# Tuning a minibinder against a PIN domain protein

The target was a PIN domain-containing protein from Candidatus Gottesmanbacteria.

Target sequence: MSAPKRAAYVLVDANVFLRIFVRENETMFADCHSFFQAIKSGSIDAYIPTVIAAEVSFVLSSHYKLSKPAILQALESMGASSGLKILDDLQMSLGIALYKSHTVKLIDCLLASSKRIQEGNAVILSYDRDFDKLGIRRLEPRDILKRSPFH

Starting minibinder: NREEAILEFLEEMLDSFQEALEEFREEGGDSEEAIEAFEESYMRVFEGRFFELMDELEAEEEQ

A model of the two together, with the target as the first chain:
């Protein structure tokens, strides 16, 4: 079996951010914190679609009852100061087609539809194993930290 | 510009989300399961509005 292709980018799912902002699991917090330090140092090129920023914001509001200013501050810390980019490359038609043919949430199907993901140029970073059902490559923060970064 | 439009949209949708959530809670929607269902429904609304916004911005950039 040939060596797997190395993706240039990492698409970060909402559950990774929530482990930082909420800190309910110390091991996951530490892994996610180290991942974000790698973004900040330039070792990893990472991005999120706008729908993920929204999902994080809504969960922080409804489950964790953060105020709007606190949520906006969290989003700003995710943005340019951390080196994380907001890039919107989701393909709605493909996302809906995936949703029709799999038993996976619509948002996960939309993320899988990312052009960079579909072209093999990105992997998804997520604790959600449902992405494995969609035929895309998924890593967890601990796994990605064990790899040599691409330049 | 594009980034400003997206940020403004996010802020407006967060305001709208919080107002809708407050109304939902006042009507008795306060269990964890009810809040999760509310979030999922609102995310579907957000997704639809966001793709419409992206189409509009794309059309304006072609003028």
């Amino acid at each position: 079996m040939s060596a797997p292709k190395r993706a240039a980018y990492v698409l970060v799912d909402a559950n990774v951010f929530l482990r930082i902002f909420v800190r309910e699991n110390e091991t996951m917090f530490a892994d996610c914190h180290s991942f974000f330090q790698a973004i900040k140092s330039g070792s990893i090129d990472a991005y999120i679609p706008t729908v993920i920023a929204a999902e994080v914001s809504f969960v922080l509001s409804s489950h964790y009852k953060l105020s709007k200013p606190a949520i906006l501050q969290a989003l700003e810390s995710m943005g340019a100061s951390s080196g994380l980019k907001i890039l919107d490359d989701l393909q709605m038609s493909l996302g809906i087609a995936l949703y029709k043919s799999h038993t996976v949430k619509l948002i996960d199907c939309l993320l899988a539809s990312s052009k960079r993901i579909q072209e093999g140029n990105a992997v998804i970073l997520s604790y959600d194993r449902d992405f494995d059902k969609l035929g895309i490559r998924r890593l967890e923060p601990r796994d990605i930290l064990k790899r040599s970064p691409f330049h | 510009n594009r980034e400003e439009a997206i940020l403004e949209f996010l802020e407006e949708m967060l305001d709208s989300f919080q107002e809708a959530l407050e109304e939902f809670r006042e009507e008795g929607g306060d269990s964890e399961e009810a809040i999760e269902a509310f979030e999922e429904s609102y995310m579907r609304v957000f997704e639809g509005r966001f793709f419409e916004l992206m189409d509009e911005l794309e059309a304006e950039e072609e003028q």

All structures and binding effects here were computed, and would need experiments to confirm them.

## Trial 1: F50T

Binder F50, in helix 2, rested against target T50 and D88. The predicted effect of F50T on binding was strongly negative. No reliable bound arrangement emerged, probably because a small polar threonine could not cover the same surface as the ring.

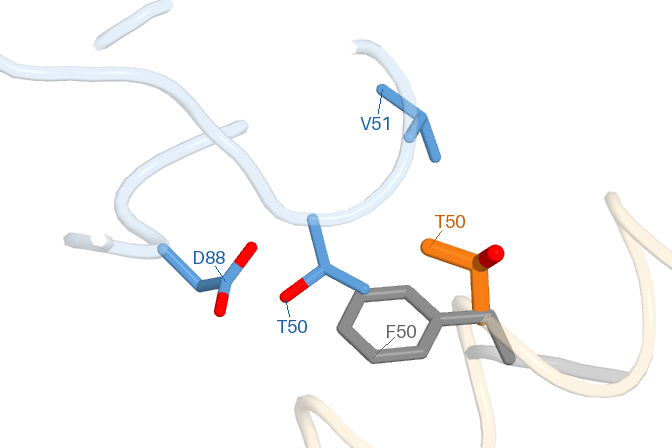
F50T overlaid on the parent pose near target T50 and D88, with the old side chain gray, the new one orange and target residues blue. In every panel, a dashed line is a polar contact in that particular model; a bond that most other predictions lack is treated as absent in the text.

## Trial 2: M43A

Binder M43, also in helix 2, lay across target V51, E55 and F58. In the prediction, M43A seemed to hurt binding badly. The variant could not be placed with confidence, and alanine likely left a gap where the flexible methionine had fitted.

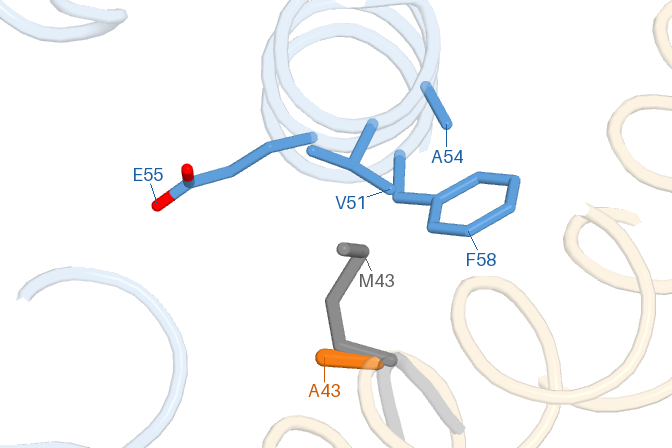
M43A overlaid on the parent pose near target V51, E55 and F58.

## Trial 3: I6R, L10I, E11D and F46R

In binder helix 1, I6 touched target T50, L10 touched T50 and A54, and E11 touched L72. In helix 2, F46 met target V51, A54 and F58. The variant with all four changes was predicted to be a far weaker binder than the parent sequence. Its position was uncertain. Putting arginine against a nonpolar patch was a plausible cost, but no change was isolated.

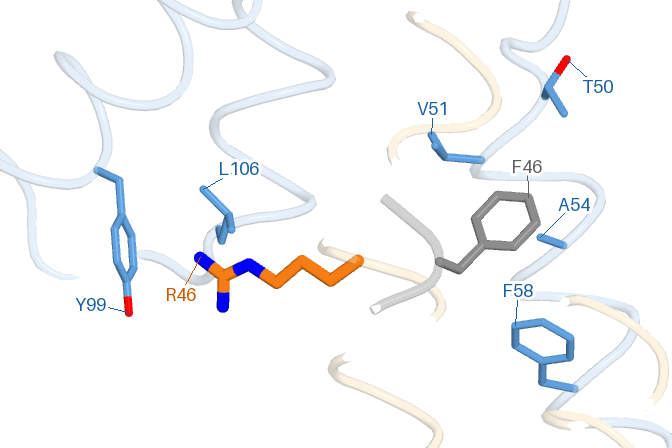
F46R overlaid on the parent pose near target V51, A54 and F58.

## Trial 4: L14T

Binder L14 sat among target S57, F58, K68 and I71. The computed effect of L14T on binding was negative. The threonine formed a hydrogen bond to target S57 but gave up the leucine's packing, and binder Q18 and E39 lost hydrogen bonds to target S61 and H63. The new polar contact apparently could not repay those losses.

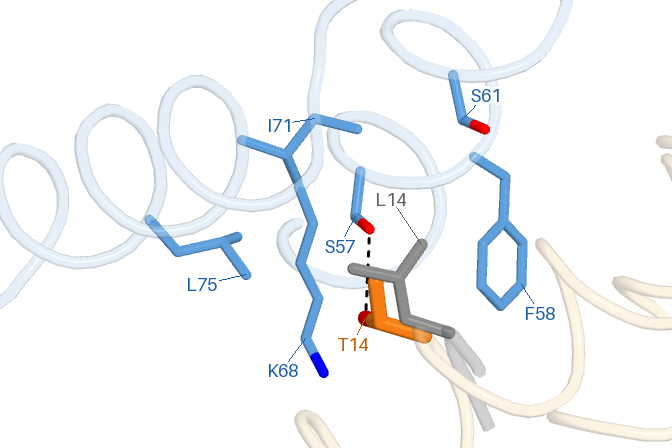
L14T beside target S57, F58, K68 and I71.

## Trial 5: I6F, L10E, L21V and R25K

Along helix 1, binder I6 and L10 shared target T50, and L10 also reached A54. Binder L21 touched target S62, while R25 hydrogen-bonded to its backbone, close to the like charge of target K65. Together, the changes seemed to hurt predicted binding severely. No dependable complex formed in the model. Burying a glutamate at binder position 10 may have been costly, though the other changes could also have contributed.

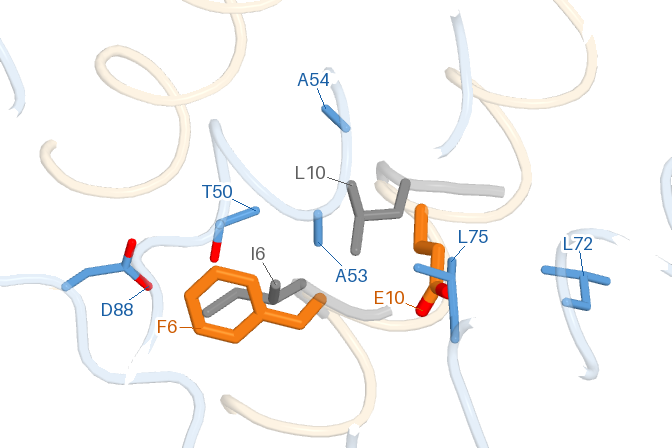
L10E and I6F overlaid on the parent pose near target T50, A53 and A54.

## Trial 6: Y42F

Binder Y42 leaned against target F58. Built from the parent sequence, the Y42F variant was predicted to be the stronger binder. The phenylalanine kept the contact with F58. The hydroxyl had made no hydrogen bond to the target, so removing it may have spared the cost of stripping away its water. Y42F joined the parent sequence.

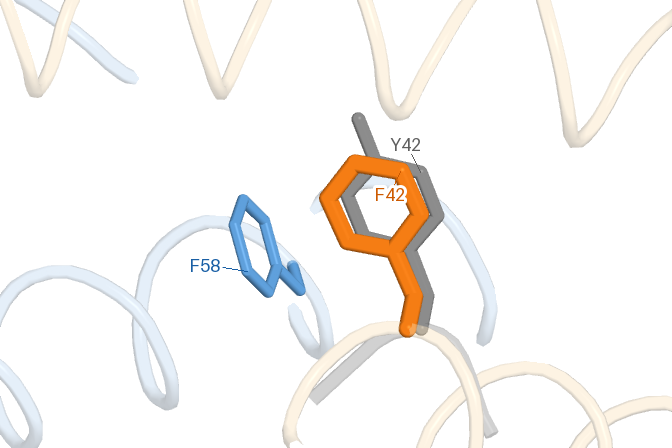
Y42F beside target F58.

## Trial 7: L14D, E39D, E47K and F51Y

Binder L14 filled the site around target F58 and I71, and E39 hydrogen-bonded to target S62 and H63. Binder E47 touched target L110, while F51 met L90, M92 and L110. The combined effect on modelled binding was strongly negative, and the pose was unresolved. A charged aspartate at position 14 was a reasonable suspect given L14T, but the blame could not be divided.

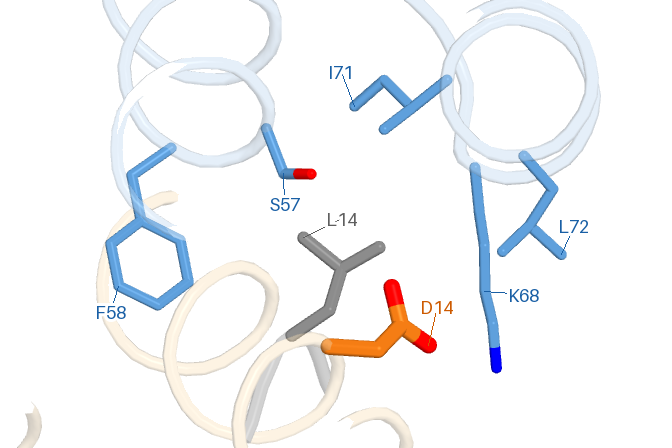
L14D overlaid on the parent pose near target S57, F58 and I71.

## Trial 8: E47H

Binder E47 lay against target L110. On this parent sequence, E47H seemed to hurt predicted binding greatly. The model gave no trustworthy placement, and the loss of that contact alone did not explain so large a drop.

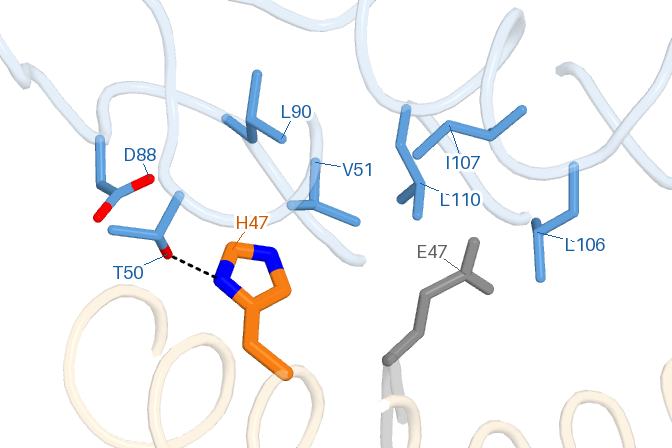
E47H near target V51, L106 and L110.

## Trial 9: L14H, D15R, Q18D and F50I

Binder L14 nestled against target F58 and I71, D15 formed a salt bridge with target K68, and Q18 hydrogen-bonded to target S61. Binder F50 covered target T50 and D88. This variant was computed to bind far more weakly than the parent sequence, without a well-defined pose. Arginine at position 15 could have repelled target K68, but the other changes also altered established contacts.

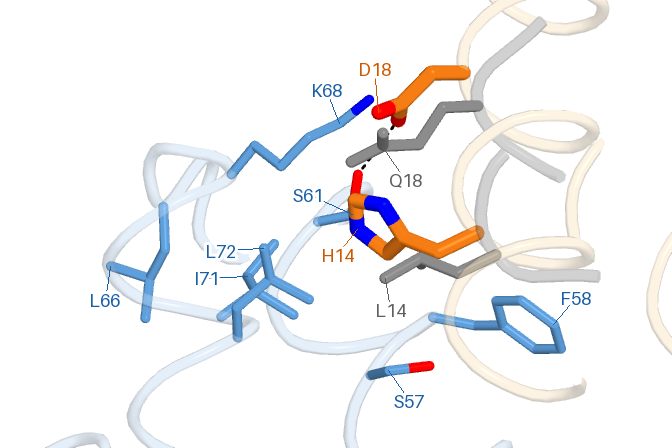
L14H and Q18D near target S57, F58, S61 and K68.

## Trial 10: L14F

Binder L14 contacted target S57, F58, K68 and I71. The predicted effect of L14F was strongly negative. The ring kept those partners and added target S61, and binder I35 and E39 gained contacts too. However, binder I6, L10 and F17 lost their contacts with target T50, A54 and S61, respectively. The bulkier side chain may have levered helix 1 out of its seat. Along with L14T, this suggested a site that needed both nonpolar character and the right size.

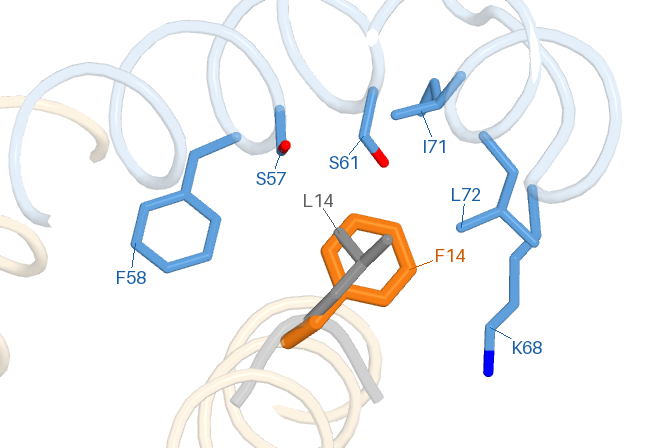
L14F among target S57, F58, S61, K68 and I71.

## Trial 11: F17L

Binder F17 spread over target F58, S61 and S62. In the model, F17L seemed to hurt binding sharply, leaving no convincing complex. Leucine was still hydrophobic, so the position probably depended on the broad, flat face of a ring.

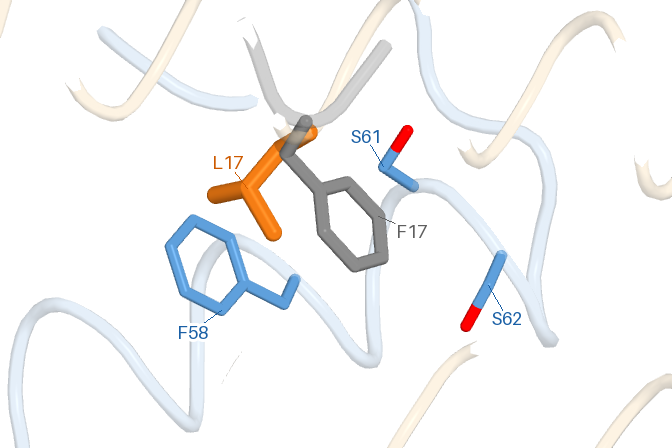
F17L overlaid on the parent pose near target F58, S61 and S62.

## Trial 12: F17Y

The next change added a hydroxyl to binder F17, again facing target F58, S61 and S62. The F17Y variant was predicted to be about as strong a binder as the parent sequence. Tyrosine preserved the ring contacts and hydrogen-bonded to target S62 and the F58 backbone. Those bonds may only have offset the hydroxyl's lost contact with water. The parent sequence kept F17.

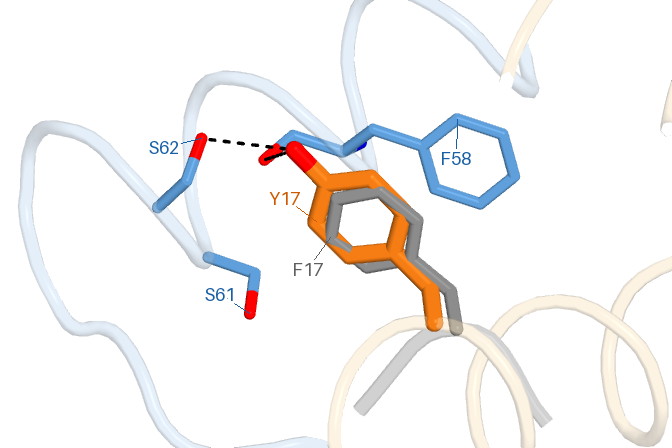
F17Y beside target F58, S61 and S62.

## Trial 13: E39R

Binder E39 touched target S62 and hydrogen-bonded to both S62 and H63. The computed effect of E39R on binding was positive. Arginine gave up the H63 bond, kept the S62 bond and lay along target F58 and V59. Its long side chain likely helped by combining nonpolar packing with a polar tip. E39R was carried forward alongside Y42F.

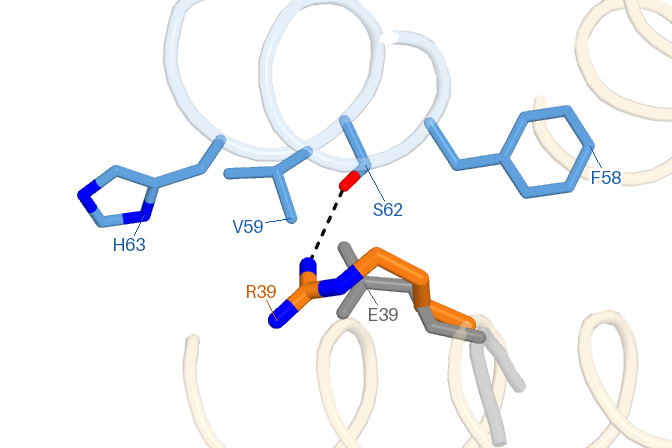
E39R near target F58, V59, S62 and H63.

## Trial 14: I35V

Binder I35 only grazed target S62. I35V seemed to hurt predicted binding heavily, and its placement was unreliable. So slight a contact did not account for the result.

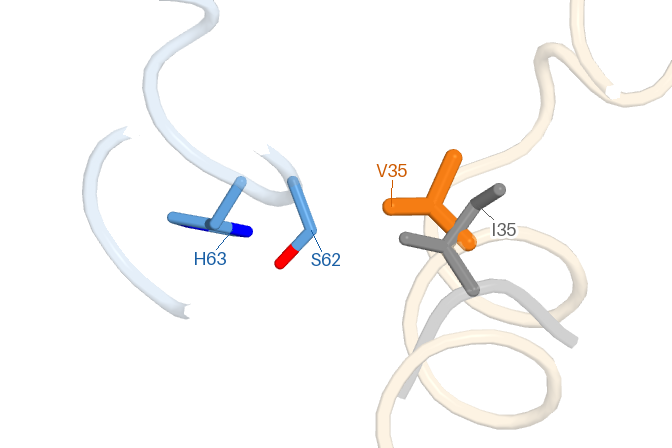
I35V near target S62 and H63.

## Trial 15: E4A, E12S, E47H and L53F

Binder E4, E12 and L53 had no consistent contact with the target, while E47 touched target L110. The variant was predicted to be a stronger binder than the parent sequence, and all four changes were kept.

Binder H47 reached target V51, M92 and L110, while the other three changed residues still had no lasting contact. Binder E3 gained contact with target G79 and a hydrogen bond to the A80 backbone, and binder L10 reached target A53. Meanwhile, binder L14 lost target F58, and F51 lost target L90 and L110.

No single change could take the credit. E47H had fared poorly alone in trial 8, before E39R was adopted, so its effect probably depended on the rest of the sequence.

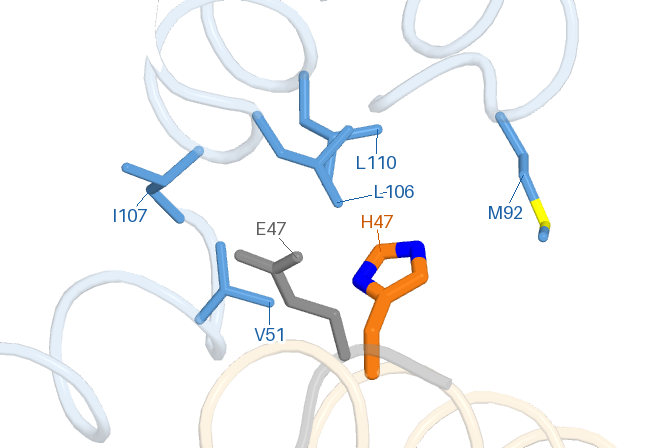
E47H beside target V51, M92 and L110.

## Trial 16: M54Q

Binder M54, in helix 2, had no persistent partner on the target. The modelled effect of M54Q was strongly negative, with no secure pose. Target contacts offered no explanation, though the methionine may have supported the binder's own fold.

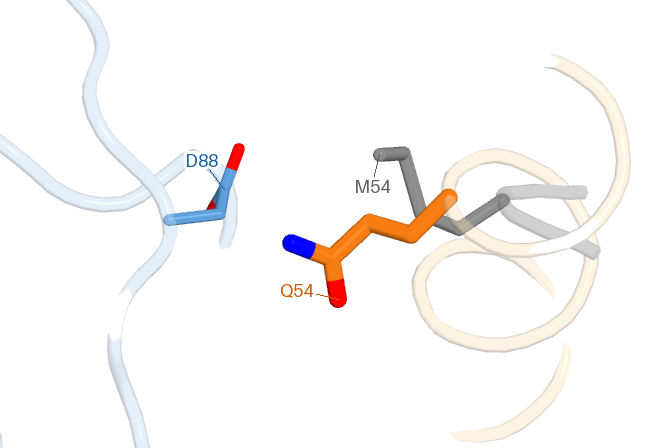
M54Q overlaid on the parent pose near target D88.

## Trial 17: L7F

Binder L7 rested against target L75. L7F seemed to hurt predicted binding considerably. The binder shifted, and the ring met target D88 instead. Binder L10 lost target L75, and E3 lost its hold on target G79 and A80. The ring was probably too bulky for the leucine's place.

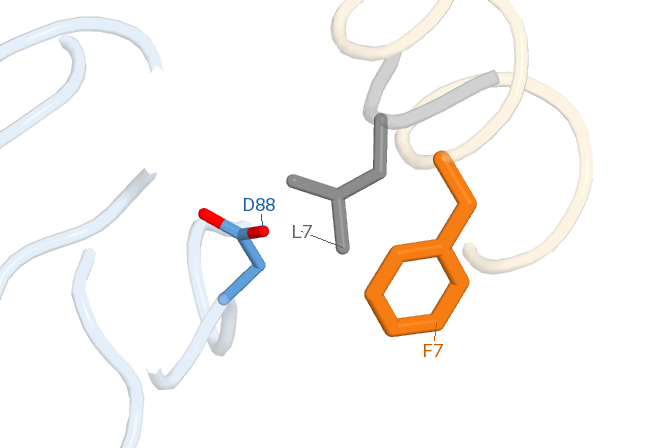
L7F near target D88, with the old binder overlaid on the new pose.

## The resulting design

The best design came from trial 15 and carried E4A, E12S, E39R, Y42F, E47H and L53F. It was predicted to bind far better than the starting design, with a confidently modelled interface.

Final sequence: NREAAILEFLESMLDSFQEALEEFREEGGDSEEAIEAFRESFMRVFHGRFFEFMDELEAEEEQ

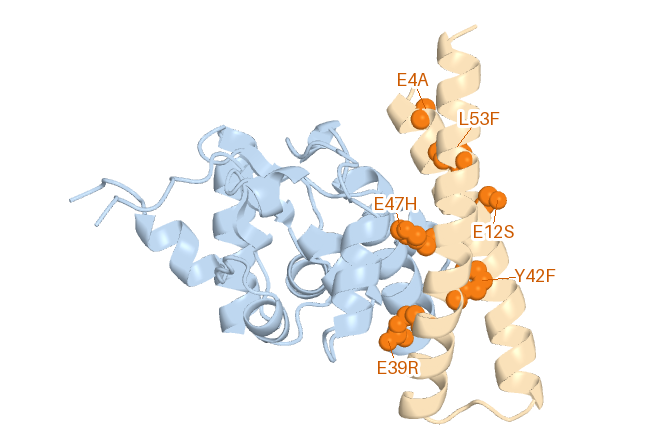
The final complex, with the target pale blue, the binder pale orange and side chains that differ from the start as orange spheres.

## What this target wants from a binder

The predictions favored nonpolar coverage of target F58 by binder F17, F42, M43 and F46, together with the stem of R39. Position 17 needed a ring, either phenylalanine or tyrosine. Position 42 did better with phenylalanine than tyrosine, and position 43 with methionine than alanine.

Along helix 1, the models favored leucine at 7 and 14, facing target L75 and I71, with binder L10 covering target T50, A53 and A54 between them. At the end of helix 2, they favored binder F50 against target T50 and D88. Binder F51 and H47 met target M92, although histidine was favorable only in combination with other changes.

Polar contacts bordered this packing. Binder E11 and D15 formed salt bridges with target K68, Q18 hydrogen-bonded to target S61, R25 and R39 to target S62, and R44 to target Y99. Of these positions, only 39 was tested alone.

The predictions argued against shrinking binder residues 17, 43 and 50, putting bulky rings at 7 or 14, and trading packing at 14 for a hydrogen bond. They also favored keeping binder I35 and M54, despite how little those residues touched the target.